A phenylalanine on a loop of the target, a SnoaL-like domain-containing protein from Actinomycetes, stands out at this site, with several side chains of the starting nanobody gathered around its ring. All structures and binding outcomes here are computed, not measured.

Target: MTTNETAVSTTSVTALYARQSHAIDNGDAAVWAGTFTPDGSFSSPTFGDPIVGTEALTRFAEGVYADLQAEGVRQRHWLNSVDVDTPASTARAYLMIVRVDAEGTPSLLRHVVITDDLAVTDTGELRVRARQVRRDP

Starting nanobody: QVQLQESGGGLVQPGGSLRLSCIASGRTRGIFVMGWFRQVPGKERTFVSGIYMKIDIAYYVNSVKGRFTISRDRAKNTVYLQMNSLKPEDTAVYYCAAQRSSEFEDYWGQGTQVTVSS

Co-folded model of the target and the binder:
Amino acid sequence: MTTNETAVSTTSVTALYARQSHAIDNGDAAVWAGTFTPDGSFSSPTFGDPIVGTEALTRFAEGVYADLQAEGVRQRHWLNSVDVDTPASTARAYLMIVRVDAEGTPSLLRHVVITDDLAVTDTGELRVRARQVRRDP
Amino acid sequence: QVQLQESGGGLVQPGGSLRLSCIASGRTRGIFVMGWFRQVPGKERTFVSGIYMKIDIAYYVNSVKGRFTISRDRAKNTVYLQMNSLKPEDTAVYYCAAQRSSEFEDYWGQGTQVTVSS
């Protein structure tokens, strides 16, 4: 009955990241924001002061998808090389963003590194508490 | 492919005000955040204020809260920084910055000098 230790694992983090990627890529902004805690935060690589809370995160994800739709393009977020520190409740991952243009041609848009502080809800569900995104120099 | 142009810097006395402007051109549709950084010689560039262009959320470093206001012109790709109650420690080169949502690529202006001195 040790929900925190069981819930913070490579398997659970990988499943969380898959759910996140599908949500933001397909315009499910509320689902994406719901993969963060209610007070969760997301920090961009340059603008370090985070976007905080479910409403702000939802608006961010809505904006991302709306801009892609206006350009007639798609993105696919691929989180890989997931390195989980269970005692610290943290994870590191590589994020590769693939862009698919209007003709259906994929290209590698960008690679970034994600560092996440994680939390487990009272019902045992894994969430991101704070995400930092770092660009390779 | 995004170009940023600042204006509005200058010399003011402590307690004075300045309004900085930054106009974005080029491929501006995907810009999701614009803002201001400042740099004192010999130090790293530091964040001042930002605004999320699609969701109308502004944020500030603690030292300027209540004194600086970032805003945007929705009809143009322009952001403004209204700087009130200026202090000598606000003296710096101010840079406009922007980031596009799908690329996480940074775009920077050339900088505009703000000097607060009696």
């Amino acid at each position: 009955m040790t929900t925190n230790e069981t819930a913070v694992s490579t398997t659970s983090v990988t499943a969380l990241y898959a759910r996140q990627s599908h949500a933001i890529d397909n315009g499910d902004a509320a689902v994406w924001a719901g993969t963060f805690t209610p007070d969760g935060s997301f920090s961009s690589p340059t603008f370090g002061d985070p976007i905080v809370g479910t409403e702000a995160l939802t608006r961010f994800a809505e904006g991302v998808y709306a801009d892609l739709q206006a350009e007639g393009v798609r993105q696919r977020h691929w989180l890989n090389s997931v390195d989980v520190d269970t005692p610290a409740s943290t994870a590191r991952a590589y994020l590769m963003i693939v862009r698919v243009d209007a003709e259906g041609t994929p290209s590698l848009l960008r690679h970034v590194v994600i560092t996440d502080d994680l939390a487990v809800t009272d019902t045992g569900e894994l969430r991101v508490r704070a995400r930092q995104v770092r660009r390779d120099p | 492919q995004v170009q940023l142009q600042e204006s509005g810097g200058g010399l003011v006395q402590p307690g004075g005000s300045l309004r900085l402007s930054c106009i974005a051109s080029g491929r501006t549709r995907g810009i999701f955040v614009m803002g201001w950084f400042r740099q004192v010689p010999g130090k790293e560039r530091t964040f001042v204020s930002g605004i999320y262009m699609k969701i109308d959320i502004a944020y500030y470093v603690n030292s300027v809260k209540g004194r600086f206001t970032i805003s945007r012109d929705r009809a143009k790709n322009t952001v403004y920084l209204q700087m009130n109650s200026l202090k000598p420690e606000d003296t710096a080169v101010y840079y406009c910055a922007a980031q596009r949502s799908s690329e996480f690529e940074d775009y920077w202006g050339q900088g505009t000098q703000v000097t607060v001195s009696s």

Numbering runs sequentially along each chain and follows no antibody scheme. The ring belongs to target Phe47. Nearby, the binder's CDR3 meets a hydrophobic patch and the target's Arg110 and Arg135. Each trial alters the baseline, the best binder so far.

## Trial 1: Positions 59 and 97

Y59A in CDR2 with A97L in CDR3 gives essentially no change in predicted affinity. The pose shifts: Ala59 keeps the tyrosine's contact with target Asp49 and reaches target Phe47, while Leu97 leaves that ring and only grazes target Thr46. Gains and losses elsewhere appear to balance, and the baseline stays.

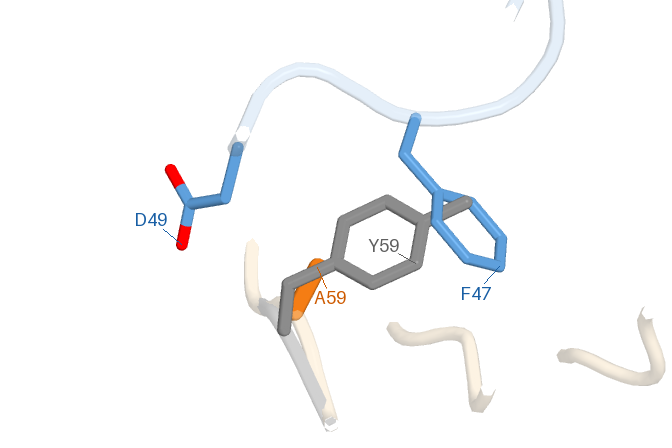
Y59A beside target Phe47 and Asp49, with the old binder laid onto the new pose; in close-ups, old side chains are gray, new ones orange and target residues blue. In every panel, a dashed line is a polar contact in that particular model; the text goes by what most predictions agree on, which may be fewer bonds.

## Trial 2: Positions 35 and 97

With G35N in CDR1 and A97F, the binder is expected to bind less strongly. Both original residues are small and lie by target Phe47, so larger ones may crowd the ring. The variant cannot be placed reliably, which leaves this conjectural.

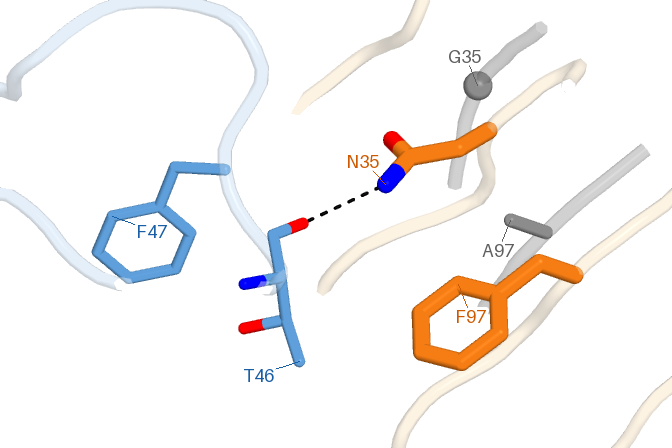
G35N and A97F near target Thr46 and Phe47.

## Trial 3: Positions 30 and 103

G30K in CDR1 and E103Q in CDR3 are predicted to make a poorer binder. Gly30 brushes target Asp67, while Glu103 rests on target Leu109 and bonds through its backbone to target Arg110. The new pose is too uncertain to implicate either substitution.

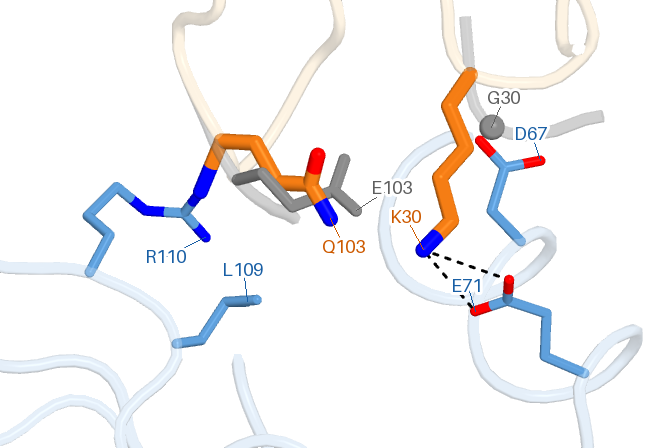
E103Q and G30K with target Asp67, Glu71, Leu109 and Arg110.

## Trial 4: Position 99

Q99E in CDR3 far outperforms the baseline in prediction. Glutamine packs against target Phe47. Glutamate keeps that contact and adds packing on Pro45, a hydrogen bond to Ser44 and a salt bridge to Arg135 of the target. The two side chains are nearly the same shape, so the gain probably comes from placing a negative charge between a hydroxyl donor and an arginine. Q99E enters the baseline.

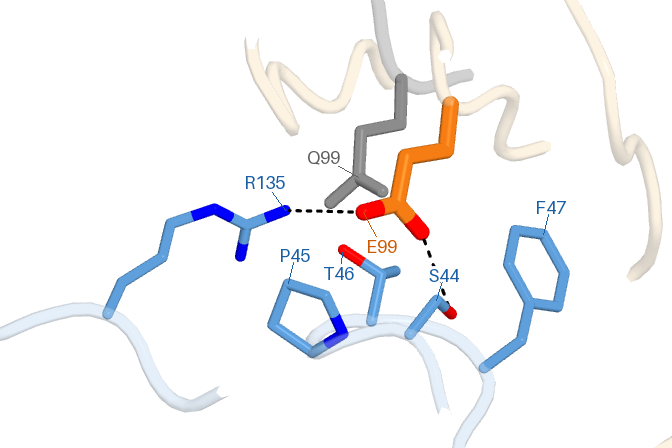
Q99E among target Ser44, Pro45, Thr46, Phe47 and Arg135.

## Trial 5: Positions 32 and 104

F32L in CDR1 with F104N in CDR3 brings a large loss in computed affinity. In the baseline, Phe32 lies against target Ile51 and Phe60, and Phe104 nestles among target Phe42, Pro45, Phe60, Ile97 and Val133. No dependable pose emerges, but removing both rings plausibly leaves hydrophobic surface uncovered.

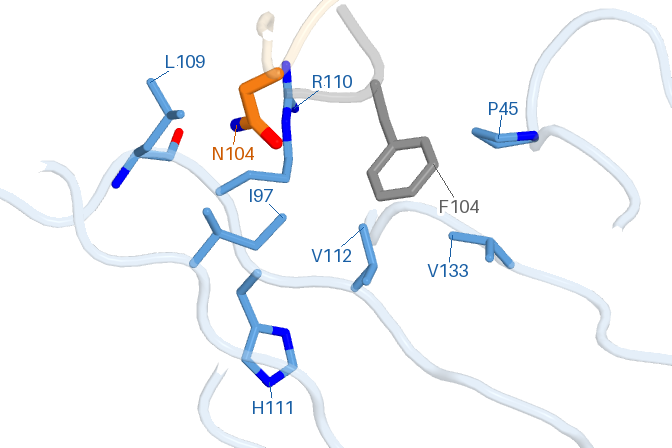
F104N laid onto the earlier pose, near target Pro45, Ile97, Val112 and Val133.

## Trial 6: Positions 59 and 99

Carrying Y59W and E99D, the binder is predicted to bind less strongly. Trp59 gains contact with target Phe47 and trades a hydrogen bond to the target's Pro50 backbone for one to its Asp49. Asp99 keeps the salt bridge but loses target Pro45, and it bonds to target Thr46 as binder Asp106 ceases to. The shorter acid may fit less well, though the tryptophan could equally be responsible.

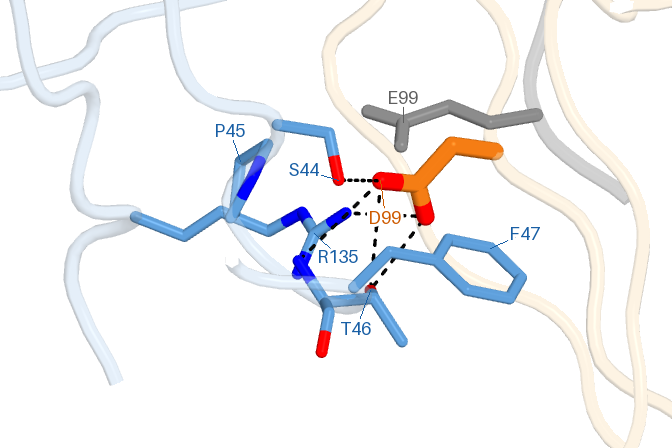
E99D beside target Ser44, Pro45, Thr46 and Arg135.

## Trial 7: Position 33

V33A in CDR1 leaves predicted binding much as it is. Alanine still touches target Phe47, suggesting that valine's branches contribute little. The baseline keeps valine.

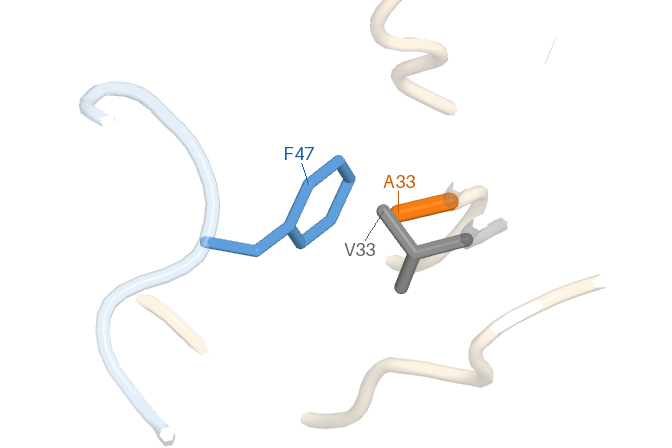
V33A against target Phe47.

## Trial 8: Positions 104 and 106

F104E with D106I, both in CDR3, falls far below the baseline in prediction. The pair puts a charge where a ring meets hydrophobic residues, and removes an aspartate that bonds to target Thr46 and Arg135. Burying a carboxylate is usually costly, but the unresolved pose cannot confirm that explanation.

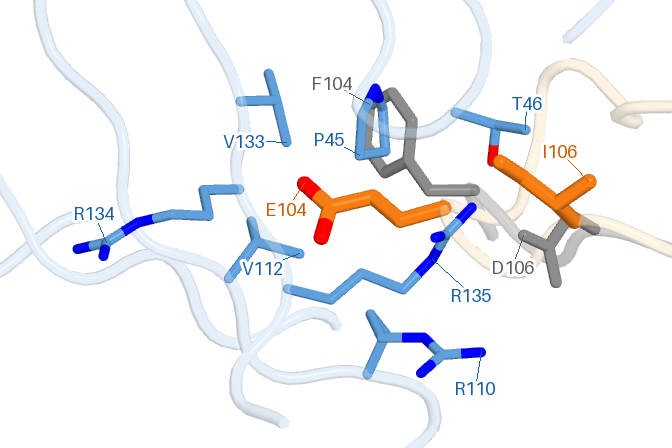
F104E and D106I laid onto the earlier pose, near target Pro45, Thr46, Val133 and Arg135.

## Trial 9: Position 30

G30N lowers the modelled affinity. Where glycine only skims target Asp67, asparagine packs against it and hydrogen-bonds to target Glu71. Binder Arg100, however, loses its salt bridge to Glu71. That exchange may be unfavorable, or the loop may need glycine's flexibility.

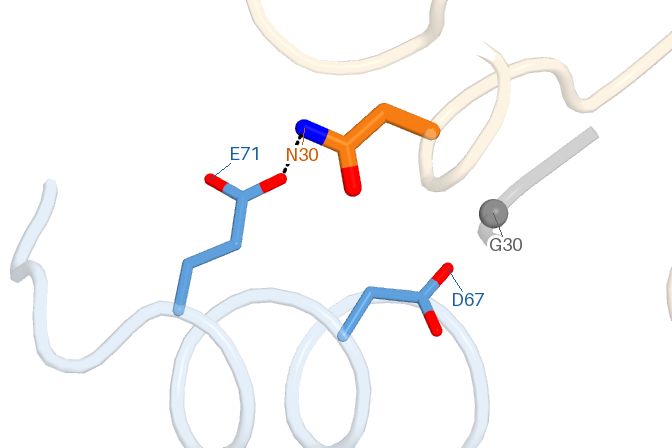
G30N beside target Asp67 and Glu71.

## Trial 10: Positions 29 and 59

With R29I in CDR1 and Y59L, the binder should bind about as strongly, by prediction. Position 29 moves from target Ala70 to Ala66. Leu59 retains target Asp49 but lacks tyrosine's hydrogen bond to the target's Pro50 backbone. Neither original side chain seems essential, though both stay in the baseline.

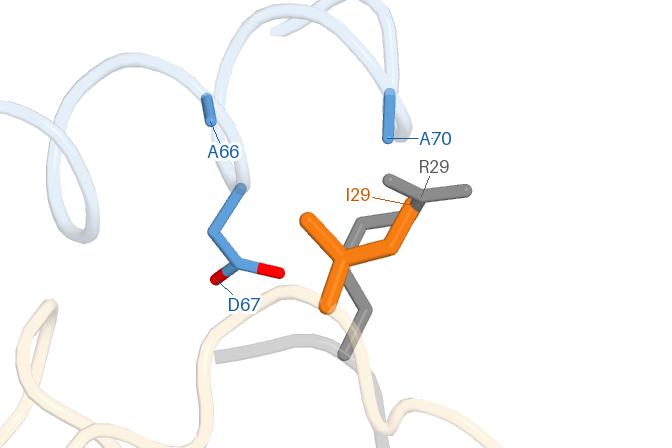
R29I near target Ala66, Asp67 and Ala70.

## Trial 11: Position 106

D106N is predicted to yield an essentially unchanged binder and is not retained. Asparagine preserves the hydrogen bond to target Thr46 but gives up the salt bridge to target Arg135, perhaps redundant while binder Glu99 pairs with that arginine. The bridge from binder Arg100 to target Glu71 also disappears, so its loss alone is a doubtful explanation for trial 9.

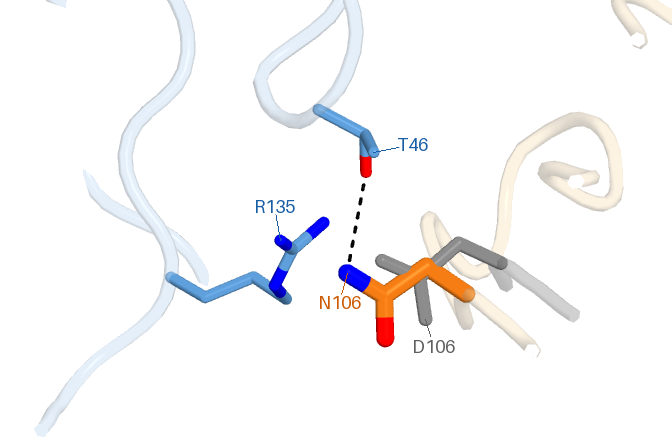
D106N beside target Thr46 and Arg135.

## Trial 12: Positions 54 and 106

K54Y in CDR2 with D106A outperforms the baseline in prediction. Lys54 hardly reaches target Arg59, whereas tyrosine lies against both Arg59 and Gly63 on that helix, where glycine leaves room for a flat ring. Ala106 keeps only packing on target Thr46, which now hydrogen-bonds to binder Glu99. The tyrosine is a plausible source of the gain but is not tested alone. Both substitutions carry forward.

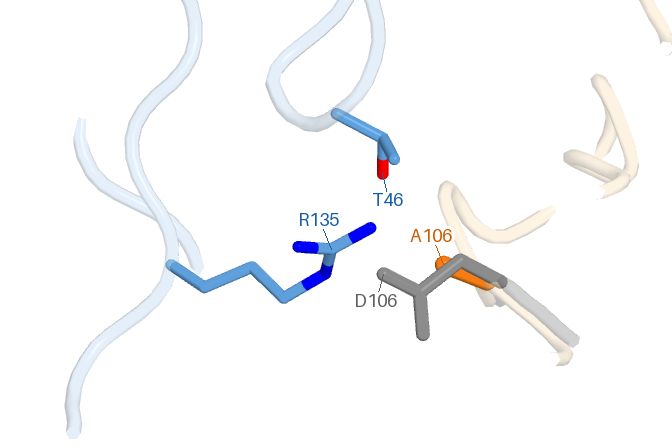
D106A beside target Thr46 and Arg135.

## Trial 13: Positions 35 and 54

G35R with Y54N causes a steep drop in predicted affinity. It introduces a long, charged side chain by target Phe47 and removes the ring lying on target Arg59 and Gly63. Either could hurt, and the modelled complex is too uncertain to separate them.

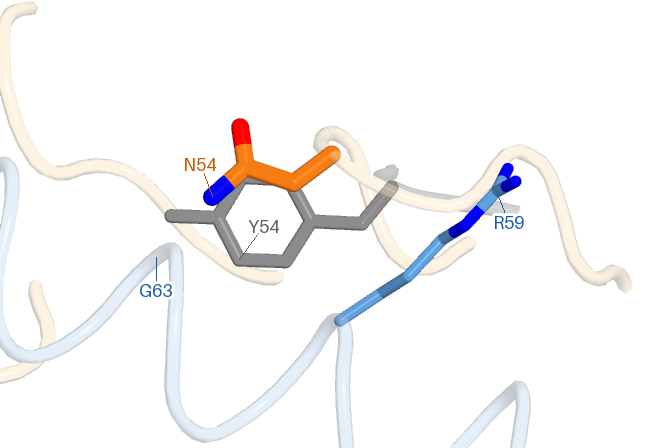
Y54N near target Arg59 and Gly63.

## Trial 14: Positions 35 and 104

Given G35E and F104N, the binder is expected to bind much less strongly. No convincing pose is found. Crowding near target Phe47 and an unfilled hydrophobic patch are both plausible causes, consistent with earlier trials at these positions.

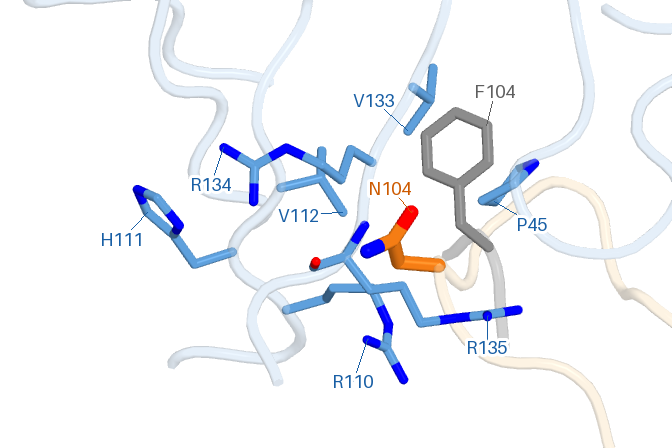
F104N laid onto the earlier pose, near target Pro45, Val112, Val133 and Arg135.

## Trial 15: Positions 103 and 105

E103N and E105D, both in CDR3, are predicted to make a better binder. Asn103 preserves the contacts with target Leu109 and Arg110 while removing a negative charge close to target Asp67. The shorter Asp105 still forms the salt bridge to Arg110. Relief of repulsion may contribute, although trial 3 also neutralizes position 103, alongside G30K, and fares worse. Neither substitution is isolated, and both join the baseline.

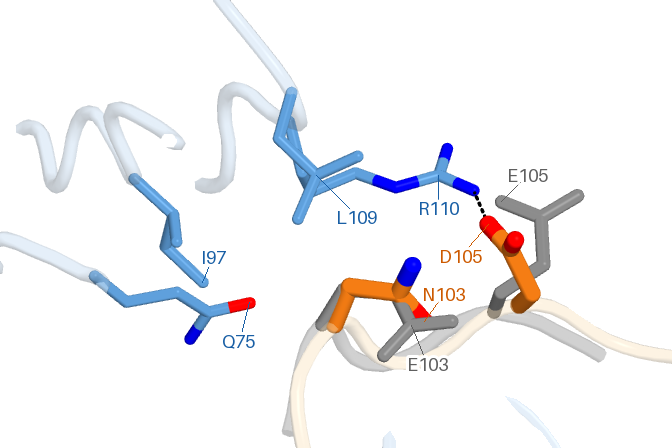
E103N and E105D with target Gln75, Ile97, Leu109 and Arg110.

## Trial 16: Position 101

S101A in CDR3 underperforms the baseline in prediction. Serine and alanine both touch target Phe60. Elsewhere, binder Ile55 loses target Glu55 while binder Tyr54 gains a backbone hydrogen bond to target Arg59. These contacts do not clearly explain the decline.

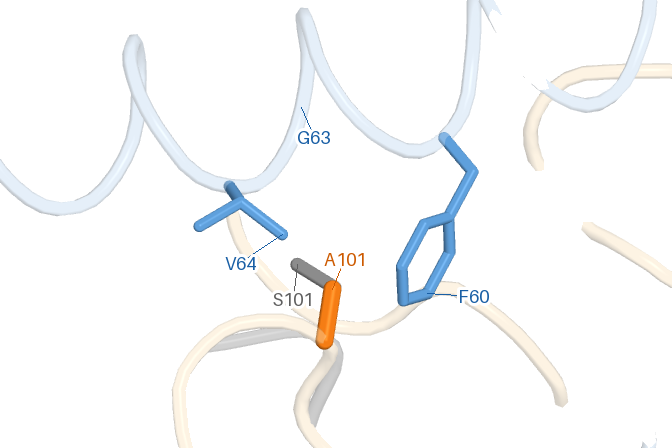
S101A near target Phe60, Gly63 and Val64.

## Trial 17: Positions 102 and 104

S102T with F104Y, both in CDR3, reduces computed affinity. Thr102 packs on target Val64, Asp67 and Leu68 but loses serine's hydrogen bond to Asp67. Tyr104 retains phenylalanine's contacts while bringing a hydroxyl into hydrophobic surroundings. Binder Tyr54 also loses target Arg59 and Phe60. Any of these changes could contribute.

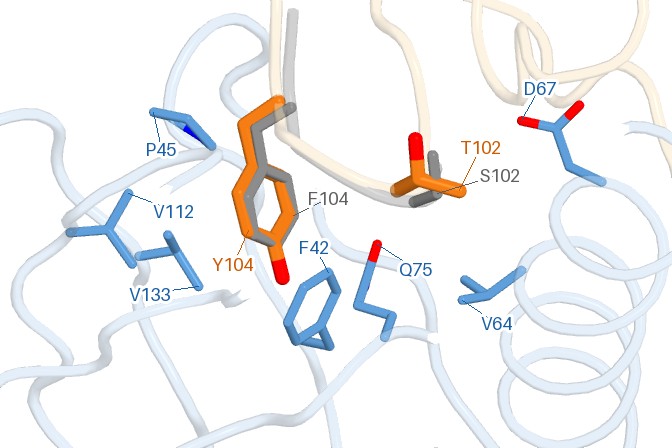
F104Y and S102T with target Phe42, Pro45, Val64, Asp67 and Val133.

## What the target asks of a binder

The best design is that of trial 15, combining K54Y, Q99E, E103N, E105D and D106A. It is predicted to bind far better than the starting nanobody, with a confidently modelled interface.

Final nanobody: QVQLQESGGGLVQPGGSLRLSCIASGRTRGIFVMGWFRQVPGKERTFVSGIYMYIDIAYYVNSVKGRFTISRDRAKNTVYLQMNSLKPEDTAVYYCAAERSSNFDAYWGQGTQVTVSS

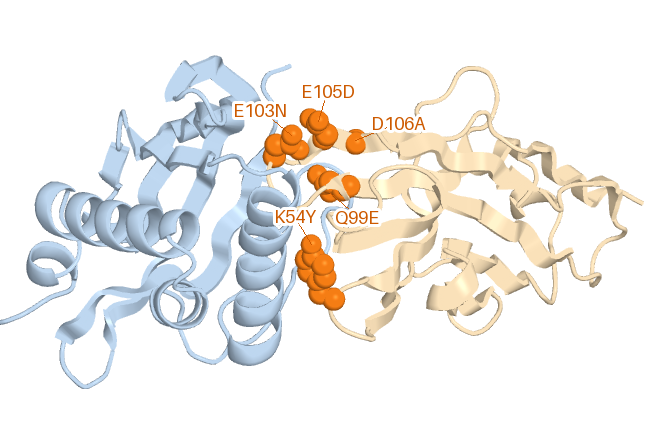
The final complex, with the target pale blue, the binder pale orange and side chains differing from the start as orange spheres.

The predictions most clearly favor glutamate at binder position 99, reaching target Ser44, Thr46 and Arg135. They also favor phenylalanine at 104 in the hydrophobic patch, tyrosine at 54 against the helix, neutral asparagine at 103 and an acid at 105 facing target Arg110, although that evidence comes from paired substitutions. Binder Phe32, Ser101 and Ser102 are best retained, while positions 29, 33, 59 and 106 tolerate some variation.

The predictions argue against replacing the binder's Gly30 or Gly35, or putting polar or charged groups at 104. Around target Phe47, they favor leaving room for the ring over adding bulk.